The surface this binder covers is a mostly helical face of an antibiotic biosynthesis monooxygenase from Alphaproteobacteria. Alanine, methionine and leucine side chains give it a greasy strip, and acidic and basic residues lie around that strip, so a binder meets both oily patches and charges of either sign. Everything reported here, structures and outcomes alike, was computed, and nothing was measured.

Target sequence: MPPKPPYYAVIFPNRRTTEDNEGYAAMAAAMVELAQQQPGYLGMDSVRDPESREGITVSYWQDEESILAWKQVSEHRLAQKMGREKWYESYTAHVARVDRSYGFGNNEDA

Starting binder sequence: SALAAARRRLRIALLLIRFALELLRDGDYSSDRDRRELVQMLRTLRRKARRLRREIRRLEGDGGSGSSSRSRRSRR

The two are predicted to dock like this:
Amino acid sequence: MPPKPPYYAVIFPNRRTTEDNEGYAAMAAAMVELAQQQPGYLGMDSVRDPESREGITVSYWQDEESILAWKQVSEHRLAQKMGREKWYESYTAHVARVDRSYGFGNNEDA
Amino acid sequence: SALAAARRRLRIALLLIRFALELLRDGDYSSDRDRRELVQMLRTLRRKARRLRREIRRLEGDGGSGSSSRSRRSRR
Repeated sequence: MPPKPPYYAVIFPNRRTTEDNEGYAAMAAAMVELAQQQPGYLGMDSVRDPESREGITVSYWQDEESILAWKQVSEHRLAQKMGREKWYESYTAHVARVDRSYGFGNNEDA
Repeated sequence: SALAAARRRLRIALLLIRFALELLRDGDYSSDRDRRELVQMLRTLRRKARRLRREIRRLEGDGGSGSSSRSRRSRR
């Protein structure tokens, strides 16, 4: 069930390097665990195309304050440093307010 | 379970310590600010790991009376 609008989305398209897939996966899993514990966290979606190494992660937040607080968490800042140093060729982050949402199907099985 | 959650959090803390040390060794940081930030992160993460180890011991039912006295001995 999606959260009730309004809420915020951080849209993170990126392209991975070929470096250190195991370390990246471990850190990504750790960041998901930590984000789930942050005040205001509402959920996330993530996909990656293995051939192009392009991926998009979208995280959902109650308000902009929660996004800013998560950005400043020391563990997340460490992951960001590793990303720039080793794991990403490029990325962009967009912060958007979601004013309306609707859905179809069983999201738990997708 | 609380024990499974504590173990996951300890694993995360140890992973983060490893990467922070990697950045300190391999980064060409002459900036006092960037280096201090990583050192501070390490201090915080090490404290968290110590707390989590104590919590895990209690959750495992050890009653906090661990076998630490056994670590000093001539082993066989």

The starting design was a 76-residue minibinder that met the target with two helices. In its modelled complex, helix 1 laid Ile12, Leu15, Leu16, Phe19, Ala20 and Leu23 along the greasy strip, while Arg8 and Glu22 formed salt bridges with the target's Glu33 and Lys86. Helix 2 added Leu38, Met41 and Leu45, plus salt bridges from Glu37 to the target's Arg77 and Lys81 and from Lys48 to its Glu75. Each step below was compared with the reference, meaning the best design so far.

Step 1 combined three helix 1 substitutions: I12W, L15R and E22W. Ile12 had packed against the target's Ala30, Glu33 and Leu34, Leu15 against its Ala26, and Glu22 had paired with its Lys86. Together they were predicted to impair binding severely, and the reference stayed as it was. The model gave no reliable pose, so there are no new contacts to read. A charged arginine facing a small alanine is a plausible problem, but the three were not separated.

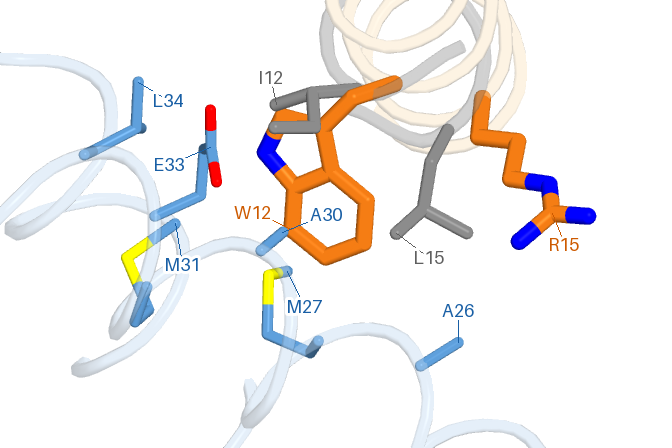
Close-up of I12W and L15R near the target's Ala26, Ala30, Glu33 and Leu34, with old side chains gray, new ones orange and target residues blue. Here and below, any dashes link polar atoms that lie close in one sampled model; the text goes by what most predictions agree on, which may be fewer bonds.

Step 2 also stayed on helix 1, with L15M, L16E and L23M. Leu15 touched the target's Ala26, Leu16 sat against its Met27, Glu75 and Leu78, and Leu23 against its Met82 and Glu85. The trio is predicted to impair binding by a large margin, so it was dropped. Again no trustworthy pose came back. L16E probably hurt, since it set a negative charge beside the target's Glu75 and greasy neighbors, though this trio was not split either.

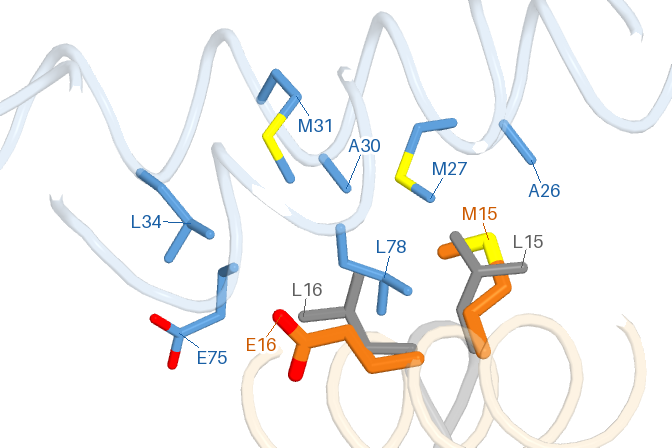
Close-up of L15M and L16E near the target's Ala26, Met27, Glu75 and Leu78.

Step 3 brought A5L and I12V on helix 1 and E60K on helix 2. Only Ile12 had steady target contacts, with Ala30, Glu33 and Leu34. A large impairment of binding was predicted, and the reference did not change. Val12 kept only Ala30, Leu5 just grazed the target's Glu33, and Lys60 touched nothing. Elsewhere, the binder's Glu37 lost its salt bridge with the target's Lys81, and its Asp28 came near Glu85, a like charge. Those changes may explain part of the drop, but not which substitution caused it.

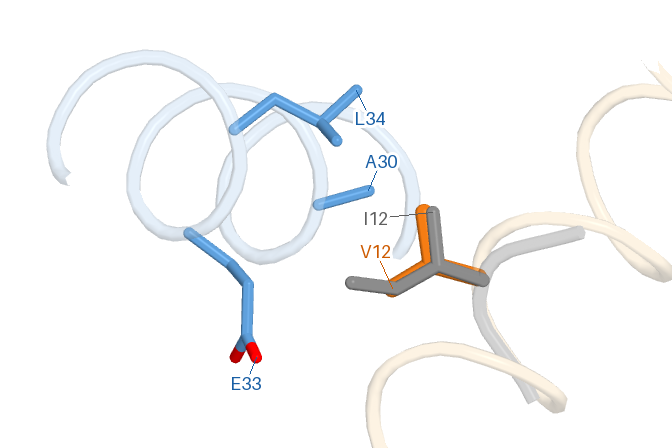
Close-up of I12V in the starting design's background, near the target's Ala30, Glu33 and Leu34.

Step 4 was a single substitution on helix 2, L45F. Leu45 had packed on the target's Glu75 alone. This change was predicted to improve binding, and Phe45 was carried forward into the reference. The new ring reached the target's Ser74 and Leu78 as well as Glu75, and the binder's Arg9 now packed on Leu34. The larger aromatic side chain likely helped by covering more surface.

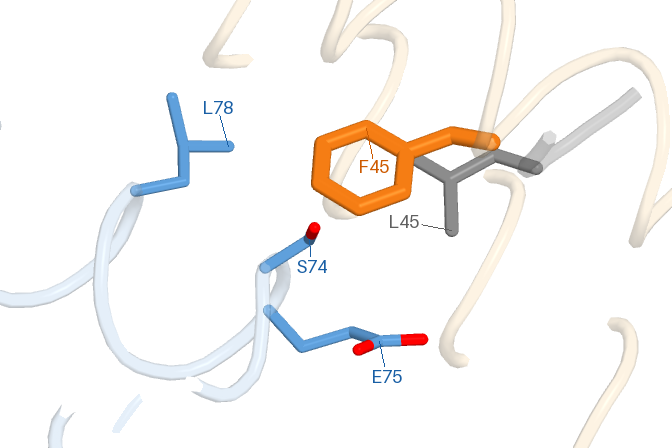
Close-up of L45F near the target's Ser74, Glu75 and Leu78.

Step 5 joined L16M and E22Q on helix 1 with M41L on helix 2. Leu16 lay on the target's Met27, Glu75 and Leu78, Glu22 paired with its Lys86, and Met41 packed on its Arg77, Leu78 and Lys81. Binding is predicted to improve with the three together, and all were carried forward. Met16 kept the same partners, Leu41 packed on Ser74 and Lys81, and Gln22 made only light contact with Met82 and Lys86. The binder's Asp26 and Asp28 now formed salt bridges with Lys86, which may have made up for the one Glu22 lost. No single substitution can claim the gain.

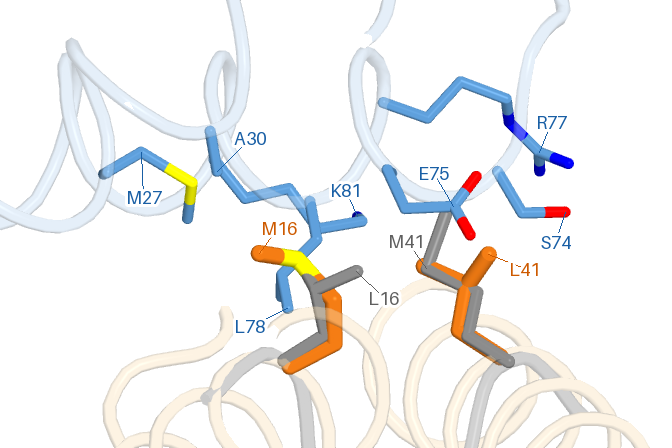
Close-up of L16M and M41L near the target's Met27, Ser74, Glu75, Leu78 and Lys81.

Step 6 tested M16I on helix 1 with E37I and L41Y on helix 2. Met16 packed on the target's Met27, Glu75 and Leu78, Glu37 held salt bridges with Arg77 and Lys81, and Leu41 lay on Ser74 and Lys81. The set was predicted to impair binding heavily, and the reference held. No dependable pose was found. Isoleucine at 37 cannot pair with two positive charges, a likely contributor among three.

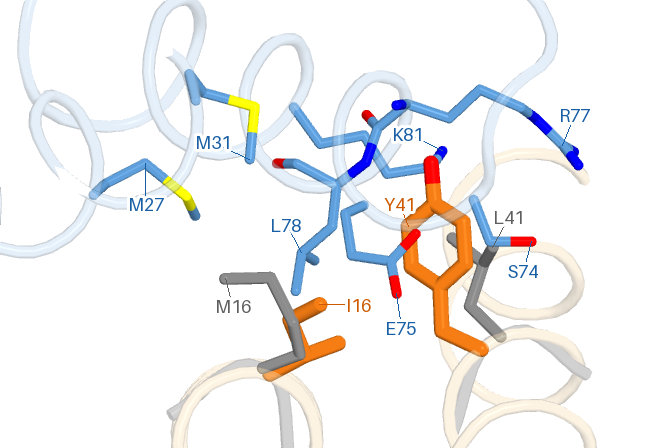
Close-up of M16I and L41Y near the target's Met27, Ser74, Glu75, Leu78 and Lys81.

Step 7 put I12V alone into the current reference, where Ile12 still packed on the target's Ala30, Glu33 and Leu34. Binding was predicted to stay about the same, so Ile12 was kept. Val12 held on to Ala30 but let go of Glu33 and Leu34. The slightly smaller side chain is still greasy, which may be enough here.

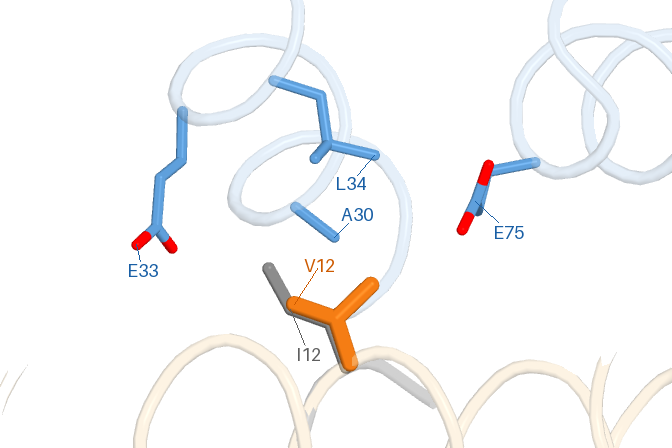
Close-up of I12V in the step 5 background, near the target's Ala30, Glu33 and Leu34.

Step 8 was A20R on helix 1, where the small Ala20 rested against the target's Leu78. It is predicted to impair binding greatly, and Ala20 remained. The model no longer settled on a pose. A long, charged arginine probably fits poorly where a small side chain met a greasy one.

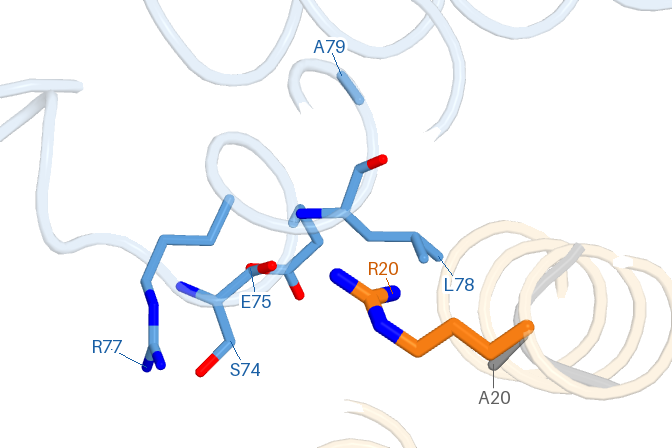
Close-up of A20R near the target's Glu75, Arg77 and Leu78.

Step 9 changed Ser65, near the end of helix 2, to alanine: S65A. The serine had no steady contact with the target. Predicted binding was essentially unchanged, and the reference kept its serine. Ala65 touched nothing either, which fits the flat result.

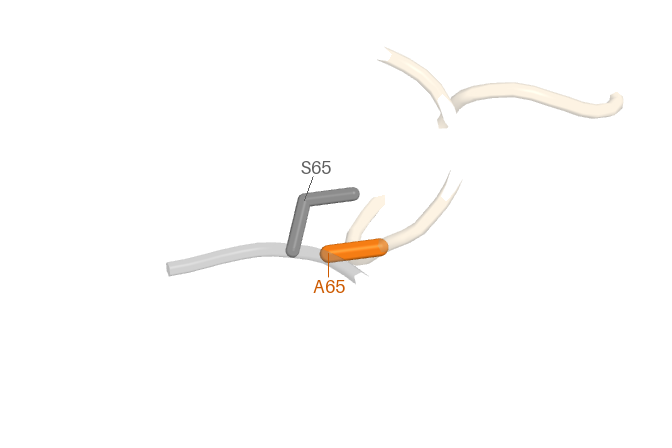
Close-up of S65A, with no target residue near enough to be drawn.

Step 10 grouped Q22N on helix 1 with L38F and F45K on helix 2. Gln22 brushed the target's Met82 and Lys86, Leu38 packed on Lys81, and Phe45 covered Ser74, Glu75 and Leu78. The group was predicted to impair binding by a wide margin and was set aside. Phe38 gained Arg77 and Leu78, and Lys45 formed a salt bridge with Glu75 but lost Ser74 and Leu78. The binder's Asp26 also lost its pairing with Lys86. One new salt bridge may not have repaid the lost aromatic packing, though the effects remain mixed.

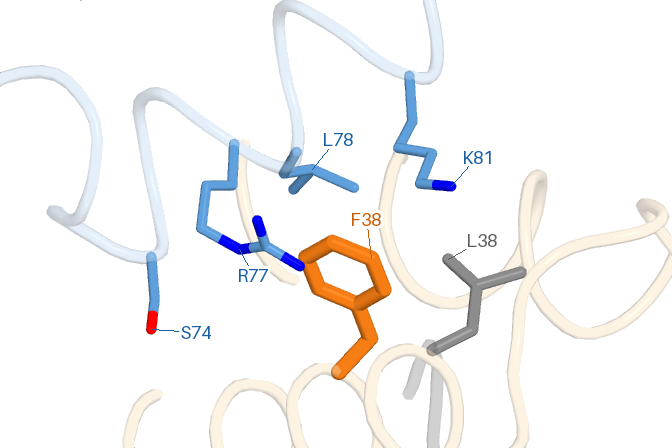
Close-up of L38F near the target's Arg77, Leu78 and Lys81.

Step 11 paired F19A and D26I on helix 1 with L41F on helix 2. Phe19 packed on the target's Gly23, Met27, Met82 and Trp87, Asp26 held Lys86 in a salt bridge, and Leu41 lay on Ser74 and Lys81. The combination is predicted to impair binding, and the reference stood. Ala19 reached only Leu78 and Met82, and Ile26 barely met Glu85. Phe41 actually gained contacts, with Arg77 and Leu78. Losing the Phe19 ring and the Lys86 salt bridges probably mattered, in proportions this step cannot show.

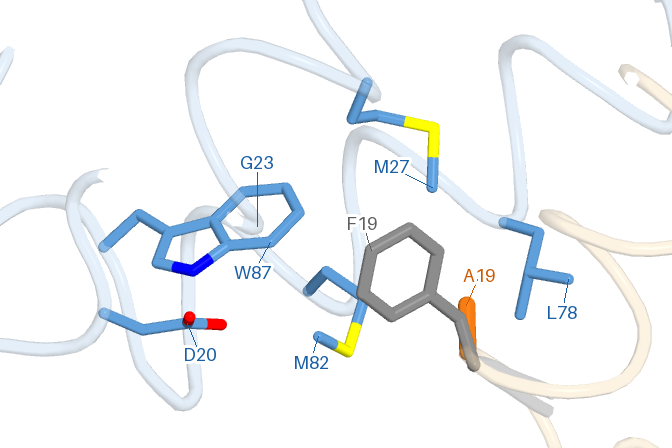
Close-up of F19A near the target's Gly23, Met27, Leu78, Met82 and Trp87.

Step 12 was G66N, in the loop after helix 2, where Gly66 had no steady target contact. No real change in binding was predicted, and the glycine stayed. Asn66 was equally remote from the target, so little effect would be expected.

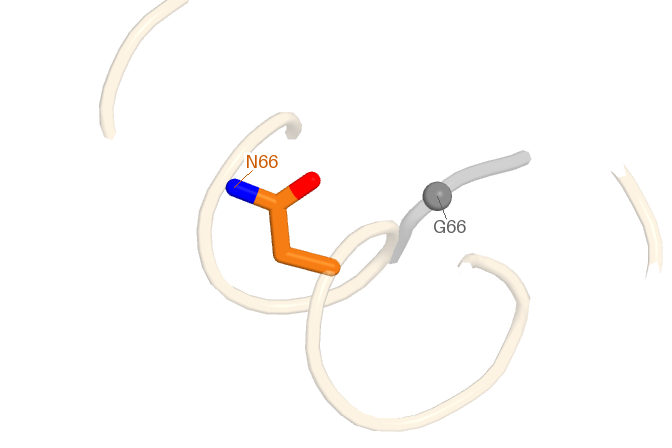
Close-up of G66N, with no target residue near enough to be drawn.

Step 13 was R9G on helix 1. Arg9 had packed on the target's Leu34 and hydrogen-bonded to its Gln37. Even so, predicted binding came out about level, and Arg9 was retained. Gly9 made no steady contact, and the neighboring Arg8 no longer packed on Glu33. The contacts of Arg9 seem to have added little.

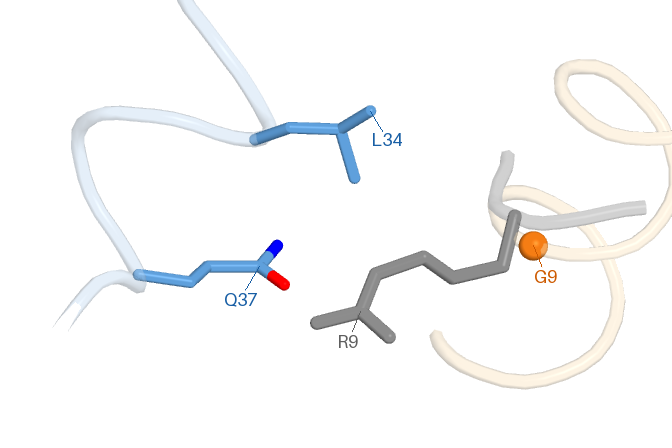
Close-up of R9G near the target's Leu34 and Gln37.

Step 14 was L38W on helix 2, where Leu38 packed on the target's Lys81. The substitution was predicted to impair binding, and Leu38 stayed. Trp38 touched Leu78 as well as Lys81, but the binder's Glu37 lost its salt bridge with Lys81, and Leu41 lost its packing there. The bulky ring may have cost more around it than it gained.

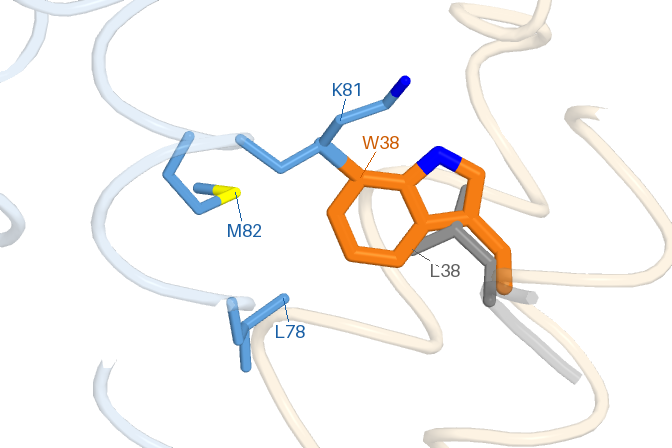
Close-up of L38W near the target's Leu78, Lys81 and Met82.

Step 15 was E37Y, again on helix 2, where Glu37 formed salt bridges with the target's Arg77 and Lys81. On its own it is predicted to impair binding drastically, so Glu37 was kept. No believable pose emerged. Tyrosine carries no negative charge to answer those two positive ones, which is the likeliest reason.

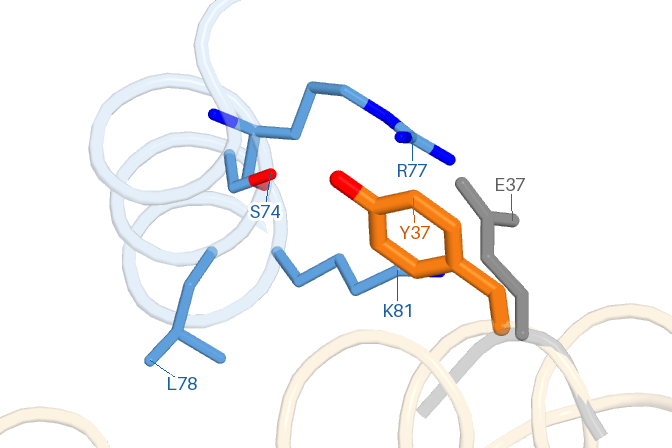
Close-up of E37Y near the target's Arg77, Leu78 and Lys81.

Step 16 combined R9L and D26W on helix 1 with F45H on helix 2. Arg9 touched the target's Leu34 and Gln37, Asp26 paired with Lys86, and Phe45 packed on Ser74, Glu75 and Leu78. A steep impairment of binding was predicted, and none of the three was adopted. Trp26 packed on Glu85 and Lys86, and His45 hydrogen-bonded to Ser74 but lost Leu78. The salt bridges from Asp26 and Asp28 to Lys86 were gone, as was Asp34's to Lys81. That loss of charge pairing probably weighed on the result.

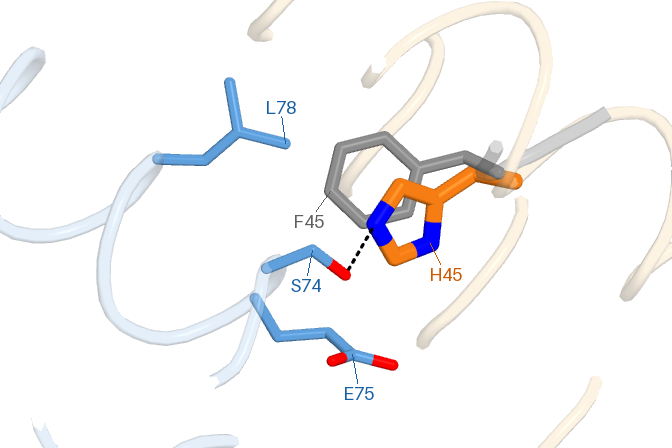
Close-up of F45H near the target's Ser74, Glu75 and Leu78.

Step 17 joined L15Q on helix 1 with L41Q and K48H on helix 2. Leu15 packed on the target's Ala26, Leu41 on Ser74 and Lys81, and Lys48 formed a salt bridge with Glu75. Binding was predicted to be impaired badly, and the reference stayed put. Gln15 only skimmed Ala26 and Ala30, Gln41 hydrogen-bonded to the backbone of Ser74, and His48 barely reached Glu75. Glu37 also lost its salt bridge with Lys81. Polar glutamines probably replaced greasy packing poorly, but the shares are unknown.

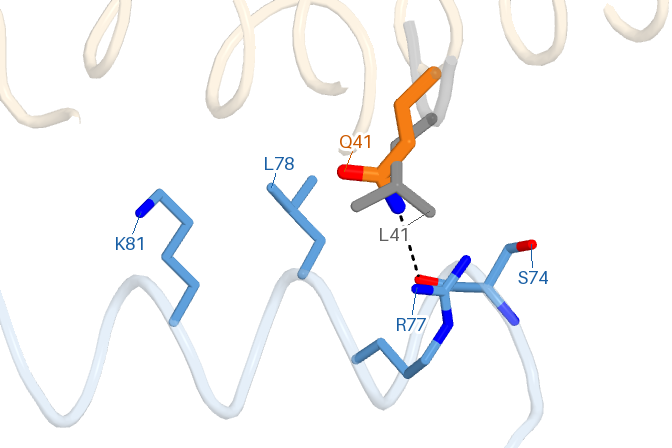
Close-up of L41Q near the target's Ser74, Arg77, Leu78 and Lys81.

The best design overall was therefore the one from step 5, carrying L16M, E22Q, M41L and L45F. It is predicted to bind far better than the starting design.

Final binder sequence: SALAAARRRLRIALLMIRFALQLLRDGDYSSDRDRRELVQLLRTFRRKARRLRREIRRLEGDGGSGSSSRSRRSRR

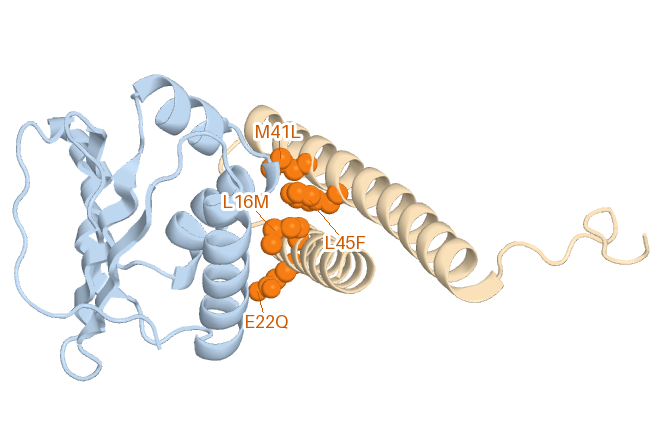
The whole final complex, with the target pale blue, the binder pale orange and the side chains that differ from the start shown as orange spheres.

For this target, the predictions favor a binder with a greasy ridge on helix 1 and an acidic residue in the middle of helix 2. The clearest evidence comes from single substitutions. Position 45 favored phenylalanine over leucine, facing the target's Ser74, Glu75 and Leu78. Position 37 needed its glutamate rather than tyrosine, opposite Arg77 and Lys81. Position 20 called for something small beside Leu78, not arginine, and position 38 preferred leucine to tryptophan. Position 12 accepted isoleucine or valine.

Other lessons are less certain because the substitutions came in groups. Greasy side chains at 15, 16, 19, 23 and 41 look worth keeping, as do Asp26 near the target's Lys86 and Lys48 near its Glu75. Methionine at 16, glutamine at 22 and leucine at 41 were favored only as a set.

What to avoid, on these predictions, is bulk or charge against the greasy strip, and any change that costs Glu37 its positive partners. Extra contacts alone were no guarantee, as L38W showed. Positions 9, 65 and 66 appear free to vary, at least for the single changes tried.